# Mutations at the interface between an antibody Fv and a TTHB210-like domain

The surface covered by the antibody Fv combines the target's N-terminal segment, a strand and its neighboring loop, a short helix and a glutamate-bearing loop near the C-terminus. The target is a TTHB210-like domain-containing protein from Deinococci. All structures and binding outcomes described here are computed, and none comes from an experiment.

Target sequence: MVGVLAQQAGEKAKRLGLPEGTVQLTPCVPGMGEHWAKPSDLPFGPIYGVMGEKVVFVEIMVSQTDFAAGKSWTEVLRPLKGYAIDHVDMEFLPKGHEGYEVPHYDIHAYFVSHTDHTKYCP

Starting Fv sequence: VH: QITLKESGPTLVKPTQTLTLTCTVSGFSVKDYVMNWIRQPPGKALEWLGVIYGADQKFYNAAFMSRLTITKDNSKNQVVLTMNNMDPVDTATYYCARNRFNGISRTIAYWGQGTLVTVSS VL: DIQMTQSPSSLSASVGDRVTITCKASQDISSSLAWYQQKPGKAPKLLIYDASTRFTGVPDRFSGSGYGTDFTFTISSLQPEDIATYFCQQSKDYPYTFGQGTKLEIK

Predicted starting complex, target first:
């Protein structure tokens, strides 16, 4: 396939154990951290949250339309090796958010406590 | 208020290196995704490559051997360097910003473009 | 690379007409499609993103629909200022690719 010369994930992505081709998409976002993903996986995901030298969540974004149509998702939100899910937040955004402005659910599987991540990026 | 402006030479001889600078205002290149796209006369747009706010890059493989995209956050500029220019590279060159940060996959804000002619 | 095939390549219509332009992707791109307007000598202007979402400030006579591989762009009532070339762009995967454009003229 004549496509792109993919920029390497870089040393940080490798140290964090992120999938090949994962790049930093955002600066630190309040309550969540940096968002990292392979661009071709967007908007659905998986999207990884990063704080410093650790991965703090894996996320998917599921549109209200797909949910209402009865779509199924399997083997999603699998934690990276060495991480365990602390809790899952399932948040509905009726107008979406900047970057994905359709009604959808953000489903975060956090690897850190709720108390900890709500303090990120004040 | 968001503005992008391409600057650089408008005439380049075959084999020479093209350097184009995109100067922006109304936002910081360190926070946004910047693209270079070109349009040969009378033809479809061709995406050349992209640079992310954290300096990660993707290039169209068709140009990868001679294409470099860099940025200077202090000057709020993104630079396209393209080696070994050929007459088929004659096109209007655009810099463009995604609608939002790297989660957005949509190019929304375009510079006015600069026509680069490659001829002897 | 994902190829975008756009039709028709040119179109003449009268003020007030409904105009429809289609775009077909060579593989599934879900809703990752944008529509642009480009007037002669000017940069492209984003009209529709994510297949059906109007960009800010875009009049509601412009609309888009589709999912997967088949996409439609509609101008519900053509205005004189809508003379331009219109093209689609897939944003599913790099390299981003564009339709060849539809040149729209007023009769």
């Amino acid at each position: 396939m004549v496509g792109v010369l993919a920029q390497q994930a870089g040393e940080k992505a490798k140290r964090l154990g992120l999938p090949e081709g994962t790049v930093q998409l955002t600066p630190c976002v309040p309550g969540m951290g940096e968002h990292w993903a392979k661009p071709s996986d967007l908007p659905f995901g998986p999207i990884y949250g990063v704080m410093g030298e650790k991965v703090v969540f894996v996320e998917i974004m599921v549109s209200q339309t797909d949910f209402a149509a009865g779509k199924s998702w399997t083997e999603v939100l699998r934690p990276l090796k060495g991480y365990a899910i602390d809790h899952v937040d399932m948040e509905f955004l009726p107008k979406g958010h900047e970057g994905y402005e359709v009604p959808h659910y953000d489903i975060h599987a956090y690897f850190v406590s709720h108390t900890d991540h709500t303090k990120y990026c004040p | 208020q968001i503005t992008l402006k391409e600057s650089g030479p408008t005439l380049v001889k075959p084999t020479q290196t093209l350097t184009l600078t995109c100067t922006v205002s109304g936002f910081s290149v360190k926070d946004y995704v910047m693209n270079w796209i070109r349009q040969p006369p009378g033809k479809a747009l061709e995406w050349l490559g992209v640079i992310y706010g954290a300096d990660q890059k993707f290039y169209n493989a068709a140009f990868m051997s001679r294409l470099t995209i860099t940025k200077d956050n202090s000057k709020n500029q993104v630079v396209l360097t393209m080696n070994n220019m050929d007459p088929v590279d004659t096109a209007t060159y655009y810099c463009a910003r995604n609608r939002f940060n790297g989660i957005s996959r949509t190019i929304a804000y375009w510079g006015q473009g600069t026509l680069v002619t490659v001829s002897s | 690379d994902i190829q975008m095939t756009q039709s028709p390549s040119s179109l003449s219509a009268s003020v007030g007409d409904r105009v429809t332009i289609t775009c077909k992707a060579s593989q599934d791109i879900s809703s990752s499609l944008a529509w642009y307007q480009q007037k002669p000598g000017k940069a492209p202007k984003l009209l529709i993103y994510d297949a059906s979402t109007r960009f800010t400030g875009v009049p509601d006579r412009f609309s888009g629909s589709g999912y997967g591989t088949d996409f439609t762009f509609t101008i519900s009532s053509l205005q004189p200022e809508d003379i331009a070339t219109y093209f689609c762009q897939q944003s599913k995967d790099y390299p981003y690719t564009f339709g060849q454009g539809t040149k729209l003229e007023i009769k």

Binder residues carry the prefix H: for the heavy chain or L: for the light chain, and residues without a prefix belong to the target. Numbering is sequential along each chain and follows no antibody scheme. Each step makes one mutation in the baseline, the best design up to that point, and is judged against it.

## CDR-H2 and CDR-H3 in the starting interface

Step 1 makes H:F58V in CDR-H2, where the ring of H:Phe58 lies against Ala6, Val23 and Pro39 of the target. The variant is predicted to bind far more weakly, and the starting design remains the baseline. The Fv can no longer be placed on the target with confidence. Valine is hydrophobic but probably too short to bridge these separate stretches of the target chain.

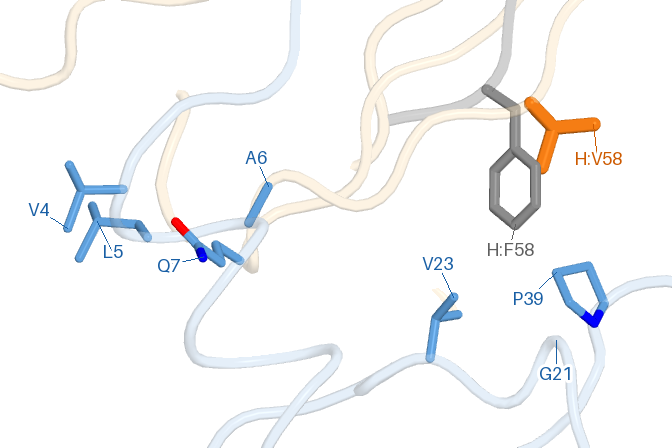
H:F58V near Ala6, Val23 and Pro39, with the old side chain in gray, the new one in orange and target residues in blue. The close-ups each come from a single predicted structure, whose polar contacts are dashed; a bond that most other predictions lack is treated as absent in the text.

Step 2, H:S104R, replaces a CDR-H3 serine that only grazes Gly99. The mutation is expected to hurt badly and is dropped. No reliable binding arrangement emerges, so the cause can only be inferred: a long, charged arginine may not fit where the small serine approaches the target.

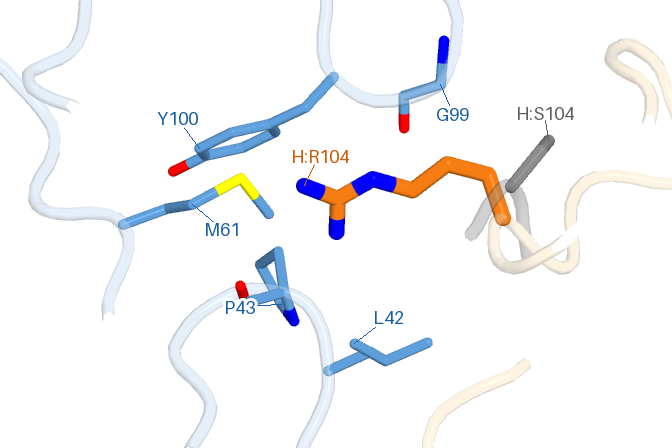
H:S104R laid onto the earlier design's pose, with Leu42, Pro43, Met61, Gly99 and Tyr100.

In step 3, H:F58E puts glutamate in place of the ring that touches Ala6, Val23 and Pro39. This design is expected to be a much weaker binder and is set aside. Its position on the target is uncertain. A carboxylate is costly to remove from water, and these nonpolar neighbors would offer it little in return.

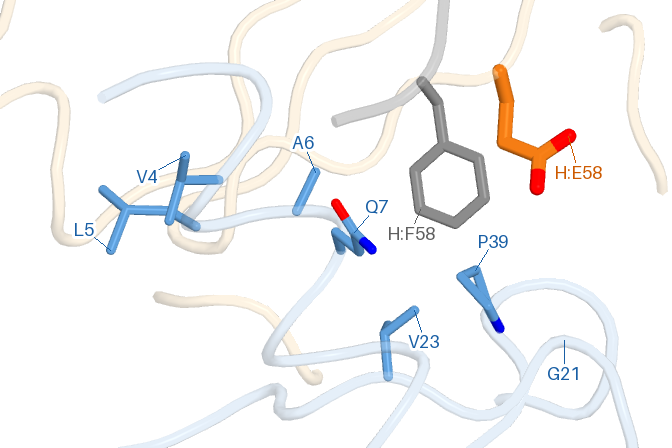
H:F58E among target residues including Ala6, Gln7, Val23 and Pro39.

Step 4 makes H:G102V in CDR-H3, where the backbone of H:Gly102 is hydrogen bonded to the backbone of Leu25. The variant is predicted to bind far more weakly, leaving the baseline unchanged. It yields no trustworthy complex. Glycine allows close approach and unusual backbone angles, and a branched valine could interfere with either.

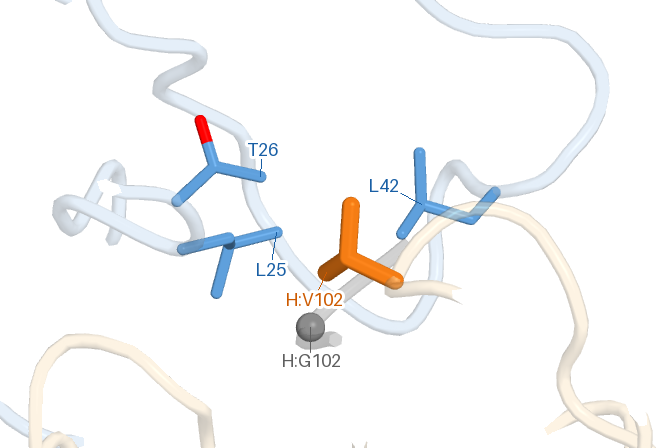
H:G102V beside Leu25, Thr26 and Leu42.

Step 5, H:F100A, removes a CDR-H3 ring that rests against Glu98 and Gly99. The variant is predicted to bind far more tightly and becomes the baseline. H:Ala100 still touches Glu98, and the adjacent H:Asn101 gains hydrogen bonds to that glutamate, involving both its own backbone and the target's. In CDR-H2, H:Gln56 trades contact with Gln24 for a hydrogen bond to the Thr22 backbone. The bulky ring may have kept CDR-H3 from settling against the acidic loop.

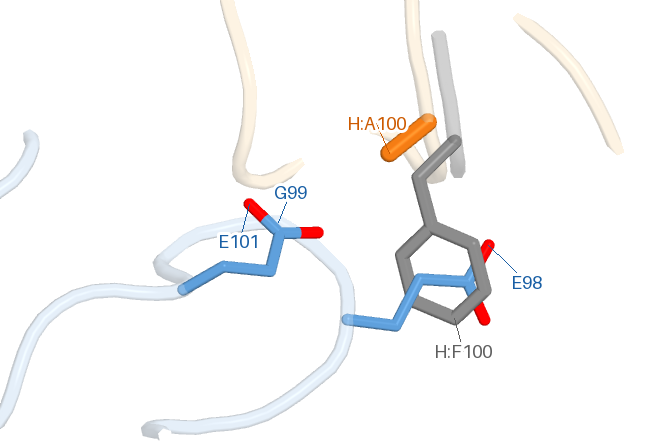
H:F100A facing Glu98, Gly99 and Glu101.

## The surface around Val23 and Pro39

Step 6 makes H:Y52V in CDR-H2. In the new baseline, H:Tyr52 contacts Val23 and Pro39. The mutation is expected to hurt greatly and is not kept. The Fv shifts, bringing H:Val52 against Gln24 and Thr26 and H:Ile103 against His35. H:Gln56 leaves Thr22 and Val23 for Gln24 and Trp36, while H:Ala54 loses Gln24. The tyrosine appears to hold CDR-H2 in register, and the new contacts evidently do not make up for its loss.

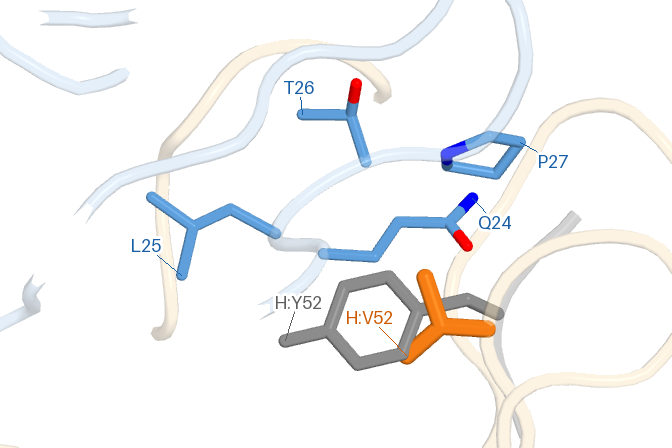
H:Y52V with Gln24, Leu25, Thr26 and Pro27, the old binder laid onto the new pose.

In step 7, H:F58T substitutes threonine for a phenylalanine that now touches Gln7, Val23 and Pro39. The design is expected to be a far weaker binder, so the baseline stands. H:Thr58 makes no consistent contact with the target, although H:Gln56 picks up Ala9. Like valine, threonine seems unable to fill the space the ring occupies.

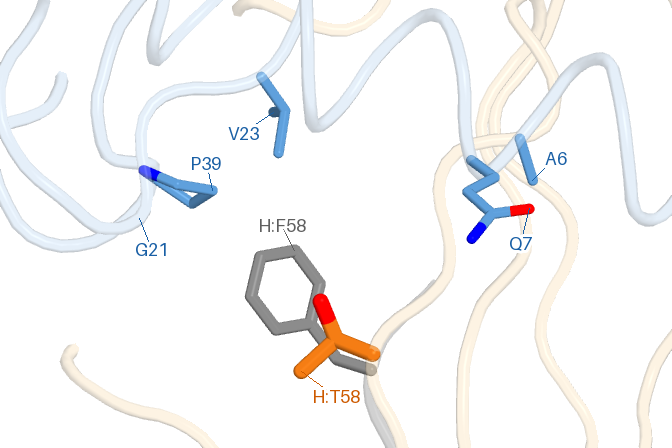
H:F58T with Ala6, Gln7, Gly21, Val23 and Pro39.

Step 8, H:R105Y, changes a CDR-H3 arginine that lies along Pro39 and Leu42 and hydrogen bonds to the Pro39 backbone. The variant is predicted to bind much more weakly and is discarded. No dependable placement is found for it. A rigid tyrosine probably cannot reproduce the way a flexible arginine brings its hydrogen bond donors to the short helix.

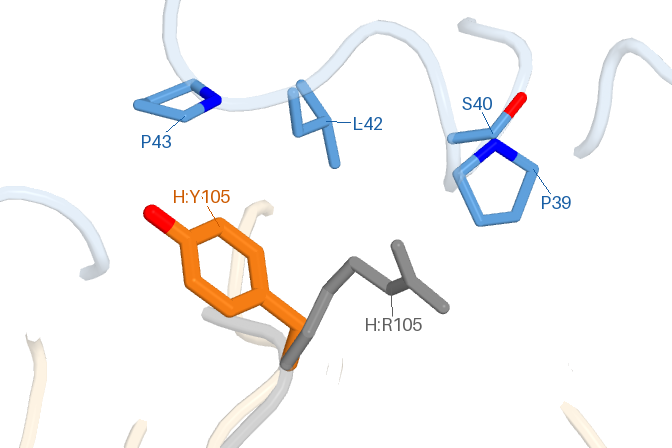
H:R105Y laid onto the earlier design's pose, near Pro39, Ser40, Leu42 and Pro43.

Step 9 makes H:F58Y, adding a hydroxyl to the ring that contacts Gln7, Val23 and Pro39. The mutation is expected to help, and it joins H:F100A in the baseline. H:Tyr58 keeps Val23 and Pro39, touches Gly21 and hydrogen bonds to its backbone. H:Ala54 and H:Gln56 also gain contact with Trp36. The likely advantage is that tyrosine adds a polar anchor while preserving the flat surface that valine, threonine and glutamate lack.

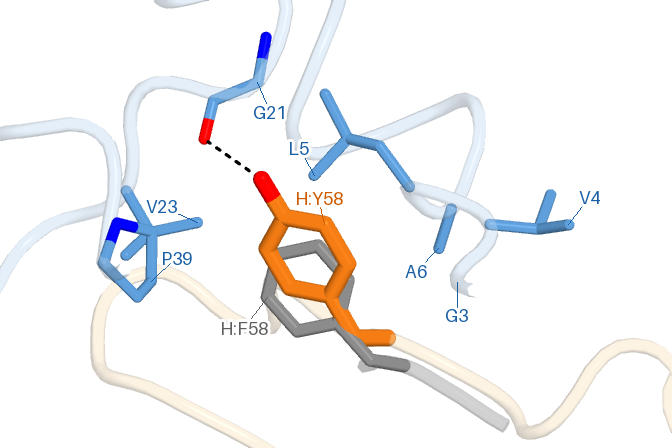
H:F58Y among target residues including Val4, Gly21, Val23 and Pro39.

## The acidic loop and the Gly21 to Pro27 segment

In step 10, H:A100R replaces the alanine that sits against Glu98. The variant is predicted to bind far more weakly, and alanine stays. Despite the positive charge offered to Glu98 and Glu101, no well-defined complex results. Since phenylalanine and arginine both fare much worse than alanine, size appears to matter more here than charge complementarity.

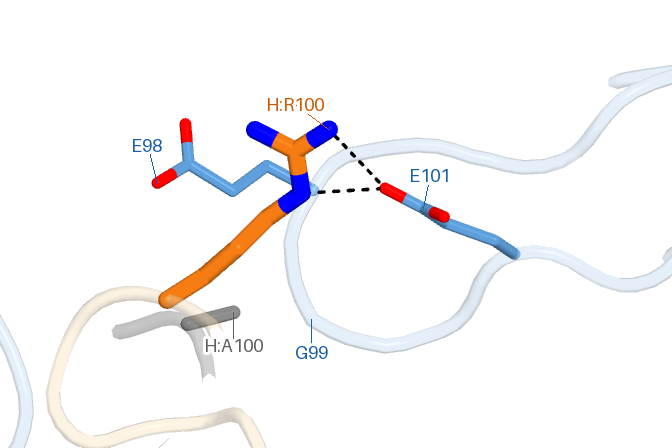
H:A100R next to Glu98, Gly99 and Glu101.

Step 11, H:Y58E, exchanges the tyrosine that bonds to the Gly21 backbone and contacts Gly21, Val23 and Pro39. The mutation is expected to hurt severely and is rejected. The Fv moves, and H:Glu58 only brushes Val23. H:Tyr52 loses Leu25, and both H:Ala54 and H:Gln56 lose Trp36. Together with step 3, this suggests that a ring at this position supports the seating of the whole CDR-H2 loop.

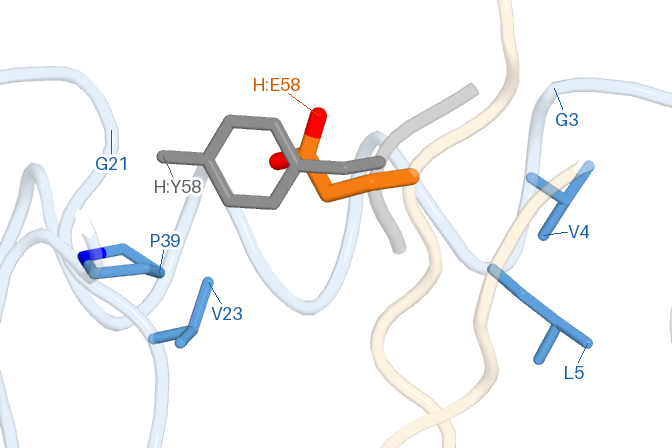
H:Y58E with target residues including Val4, Gly21, Val23 and Pro39.

Step 12 makes H:G53Q at a CDR-H2 glycine that shares a backbone hydrogen bond with Gln24. Predicted binding is about the same, and the baseline keeps glycine. H:Gln53 lacks that bond and makes only marginal contact with Gln24, Leu25 and Thr26, while H:Gln56 loses Trp36. There seems to be room for a side chain, but glutamine gains little from it.

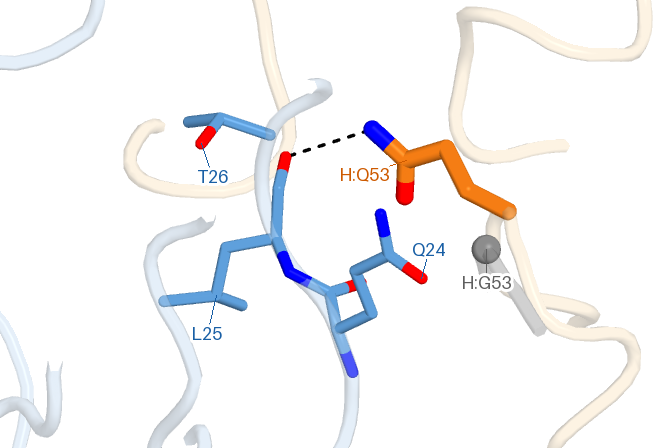
H:G53Q alongside Gln24, Leu25 and Thr26.

In step 13, H:N101Y alters the CDR-H3 asparagine that touches Thr26 and Glu98 and is hydrogen bonded to the latter. The design is expected to be a much weaker binder and is not carried forward. H:Tyr101 contacts Thr26, Pro27 and Glu98, but the hydrogen bonds disappear and H:Ile103 loses Thr26. Extra ring surface is apparently a poor substitute for a close polar fit to the acidic loop.

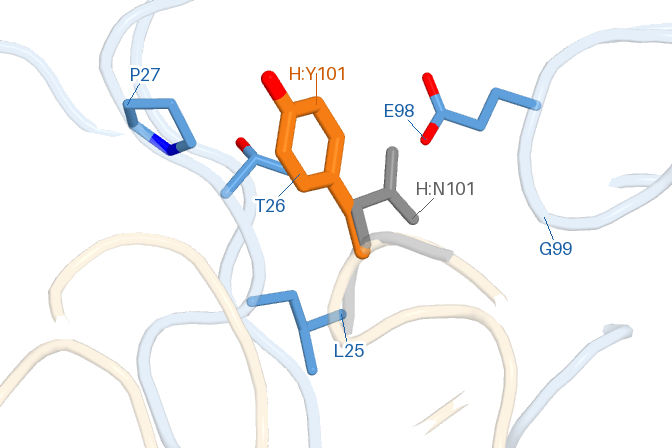
H:N101Y with Leu25, Thr26, Pro27, Glu98 and Gly99.

Step 14, H:G53L, puts leucine at the glycine whose backbone pairs with that of Gln24. The variant is predicted to bind more tightly and becomes the baseline. H:Leu53 lies across Gln24, Leu25, Thr26 and Pro27, and H:Asp31 of CDR-H1 now reaches Pro27. The backbone bond to Gln24 is gone, H:Gln56 loses its Thr22 bond and Trp36 contact, and H:Tyr58 loses Val23. The nonpolar leucine probably fits this segment snugly enough to outweigh those losses, whereas glutamine merely skims it.

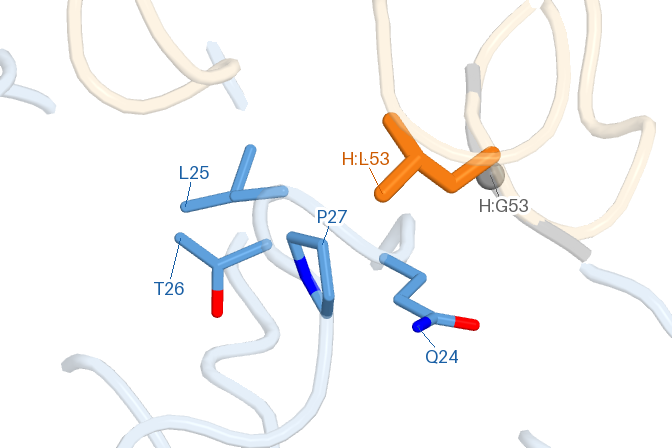
H:G53L alongside Gln24, Leu25, Thr26 and Pro27.

## The N-terminal strand

Step 15 makes H:Y59L in CDR-H2, where H:Tyr59 rests against Gln7. The variant is predicted to bind about as tightly as the baseline, which is retained. H:Leu59 gives up Gln7 and forms a backbone hydrogen bond with the backbone of Leu5. The loss and the gain may roughly cancel.

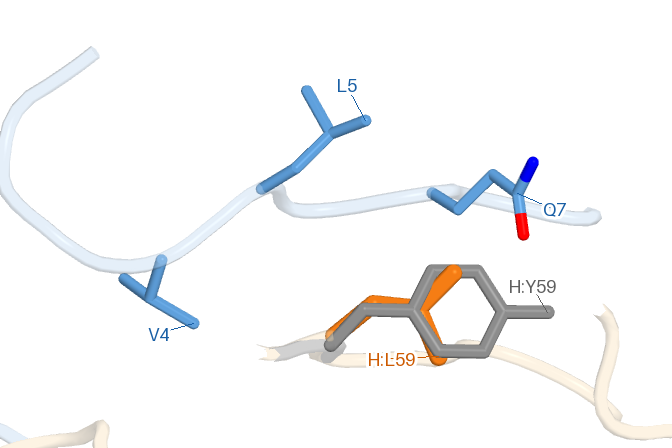
H:Y59L near Val4, Leu5 and Gln7.

In step 16, H:Y59F removes the hydroxyl from the same tyrosine, the one touching Gln7. The mutation is expected neither to help nor to hurt and is not adopted. H:Phe59 makes only glancing contact with Gly3 and Val4, which suggests that the tyrosine's contact with Gln7 contributes little.

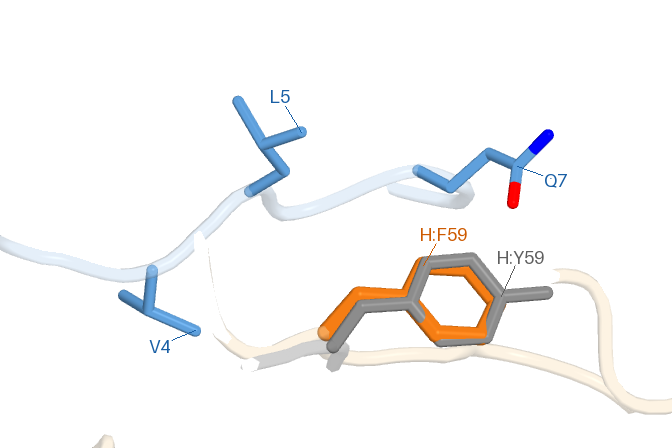
H:Y59F beside Val4, Leu5 and Gln7.

Step 17, H:Y59G, takes away the entire side chain that meets Gln7. Predicted binding is again essentially unchanged, and tyrosine stays. H:Gly59 hydrogen bonds to Leu5 backbone to backbone, and the framework residue H:Met64 gains contact with Gln7. A backbone bond needs no particular side chain, which may explain why glycine and leucine behave alike.

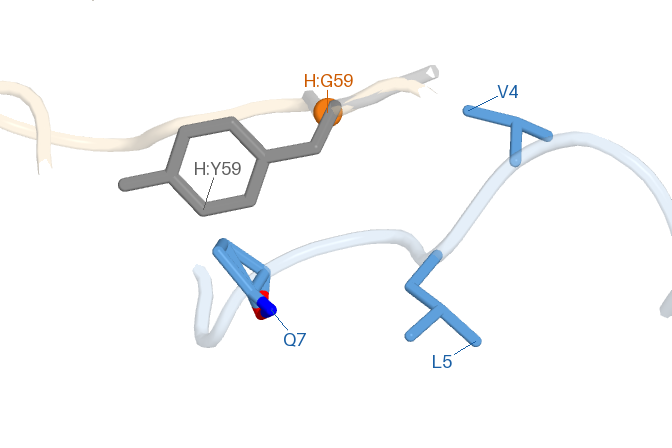
H:Y59G with Val4, Leu5 and Gln7.

## The interface as a whole

The best design is that of step 14, H:G53L/H:F58Y/H:F100A. It is predicted to bind far more tightly than the starting Fv, and its interface is modelled with confidence.

Final Fv sequence: VH: QITLKESGPTLVKPTQTLTLTCTVSGFSVKDYVMNWIRQPPGKALEWLGVIYLADQKYYNAAFMSRLTITKDNSKNQVVLTMNNMDPVDTATYYCARNRANGISRTIAYWGQGTLVTVSS VL: DIQMTQSPSSLSASVGDRVTITCKASQDISSSLAWYQQKPGKAPKLLIYDASTRFTGVPDRFSGSGYGTDFTFTISSLQPEDIATYFCQQSKDYPYTFGQGTKLEIK

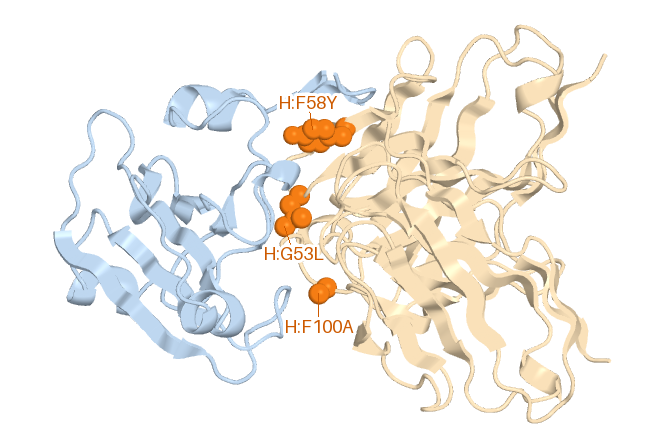
The whole final complex, with the target in pale blue, the binder in pale orange and side chains that differ from the start as orange spheres.

CDR-H2 and CDR-H3 carry the modelled interface, while the light chain contributes through L:Tyr94 on Pro39. H:Arg99 forms a salt bridge with Glu101, and H:Ile103 contacts Leu25, Thr26 and Gly99, but no step tests these three binder residues.

In CDR-H2, the predictions favor aromatic and nonpolar side chains over the Gly21 to Pro27 segment and Pro39. These are H:Tyr52, H:Leu53 and a ring at H:58, preferably a tyrosine that can reach the Gly21 backbone. Position H:59 tolerates every replacement tried. In CDR-H3, they favor small residues that allow close approach (H:Ala100, H:Gly102 and H:Ser104), together with hydrogen bonds from H:Asn101 to Glu98 and from H:Arg105 to the Pro39 backbone.

The predictions argue against valine at H:52, short or acidic side chains at H:58, added bulk at H:100, H:102 or H:104, and tyrosine in place of H:Asn101 or H:Arg105. Even beside the target's glutamates, they favor a close fit over an added positive charge.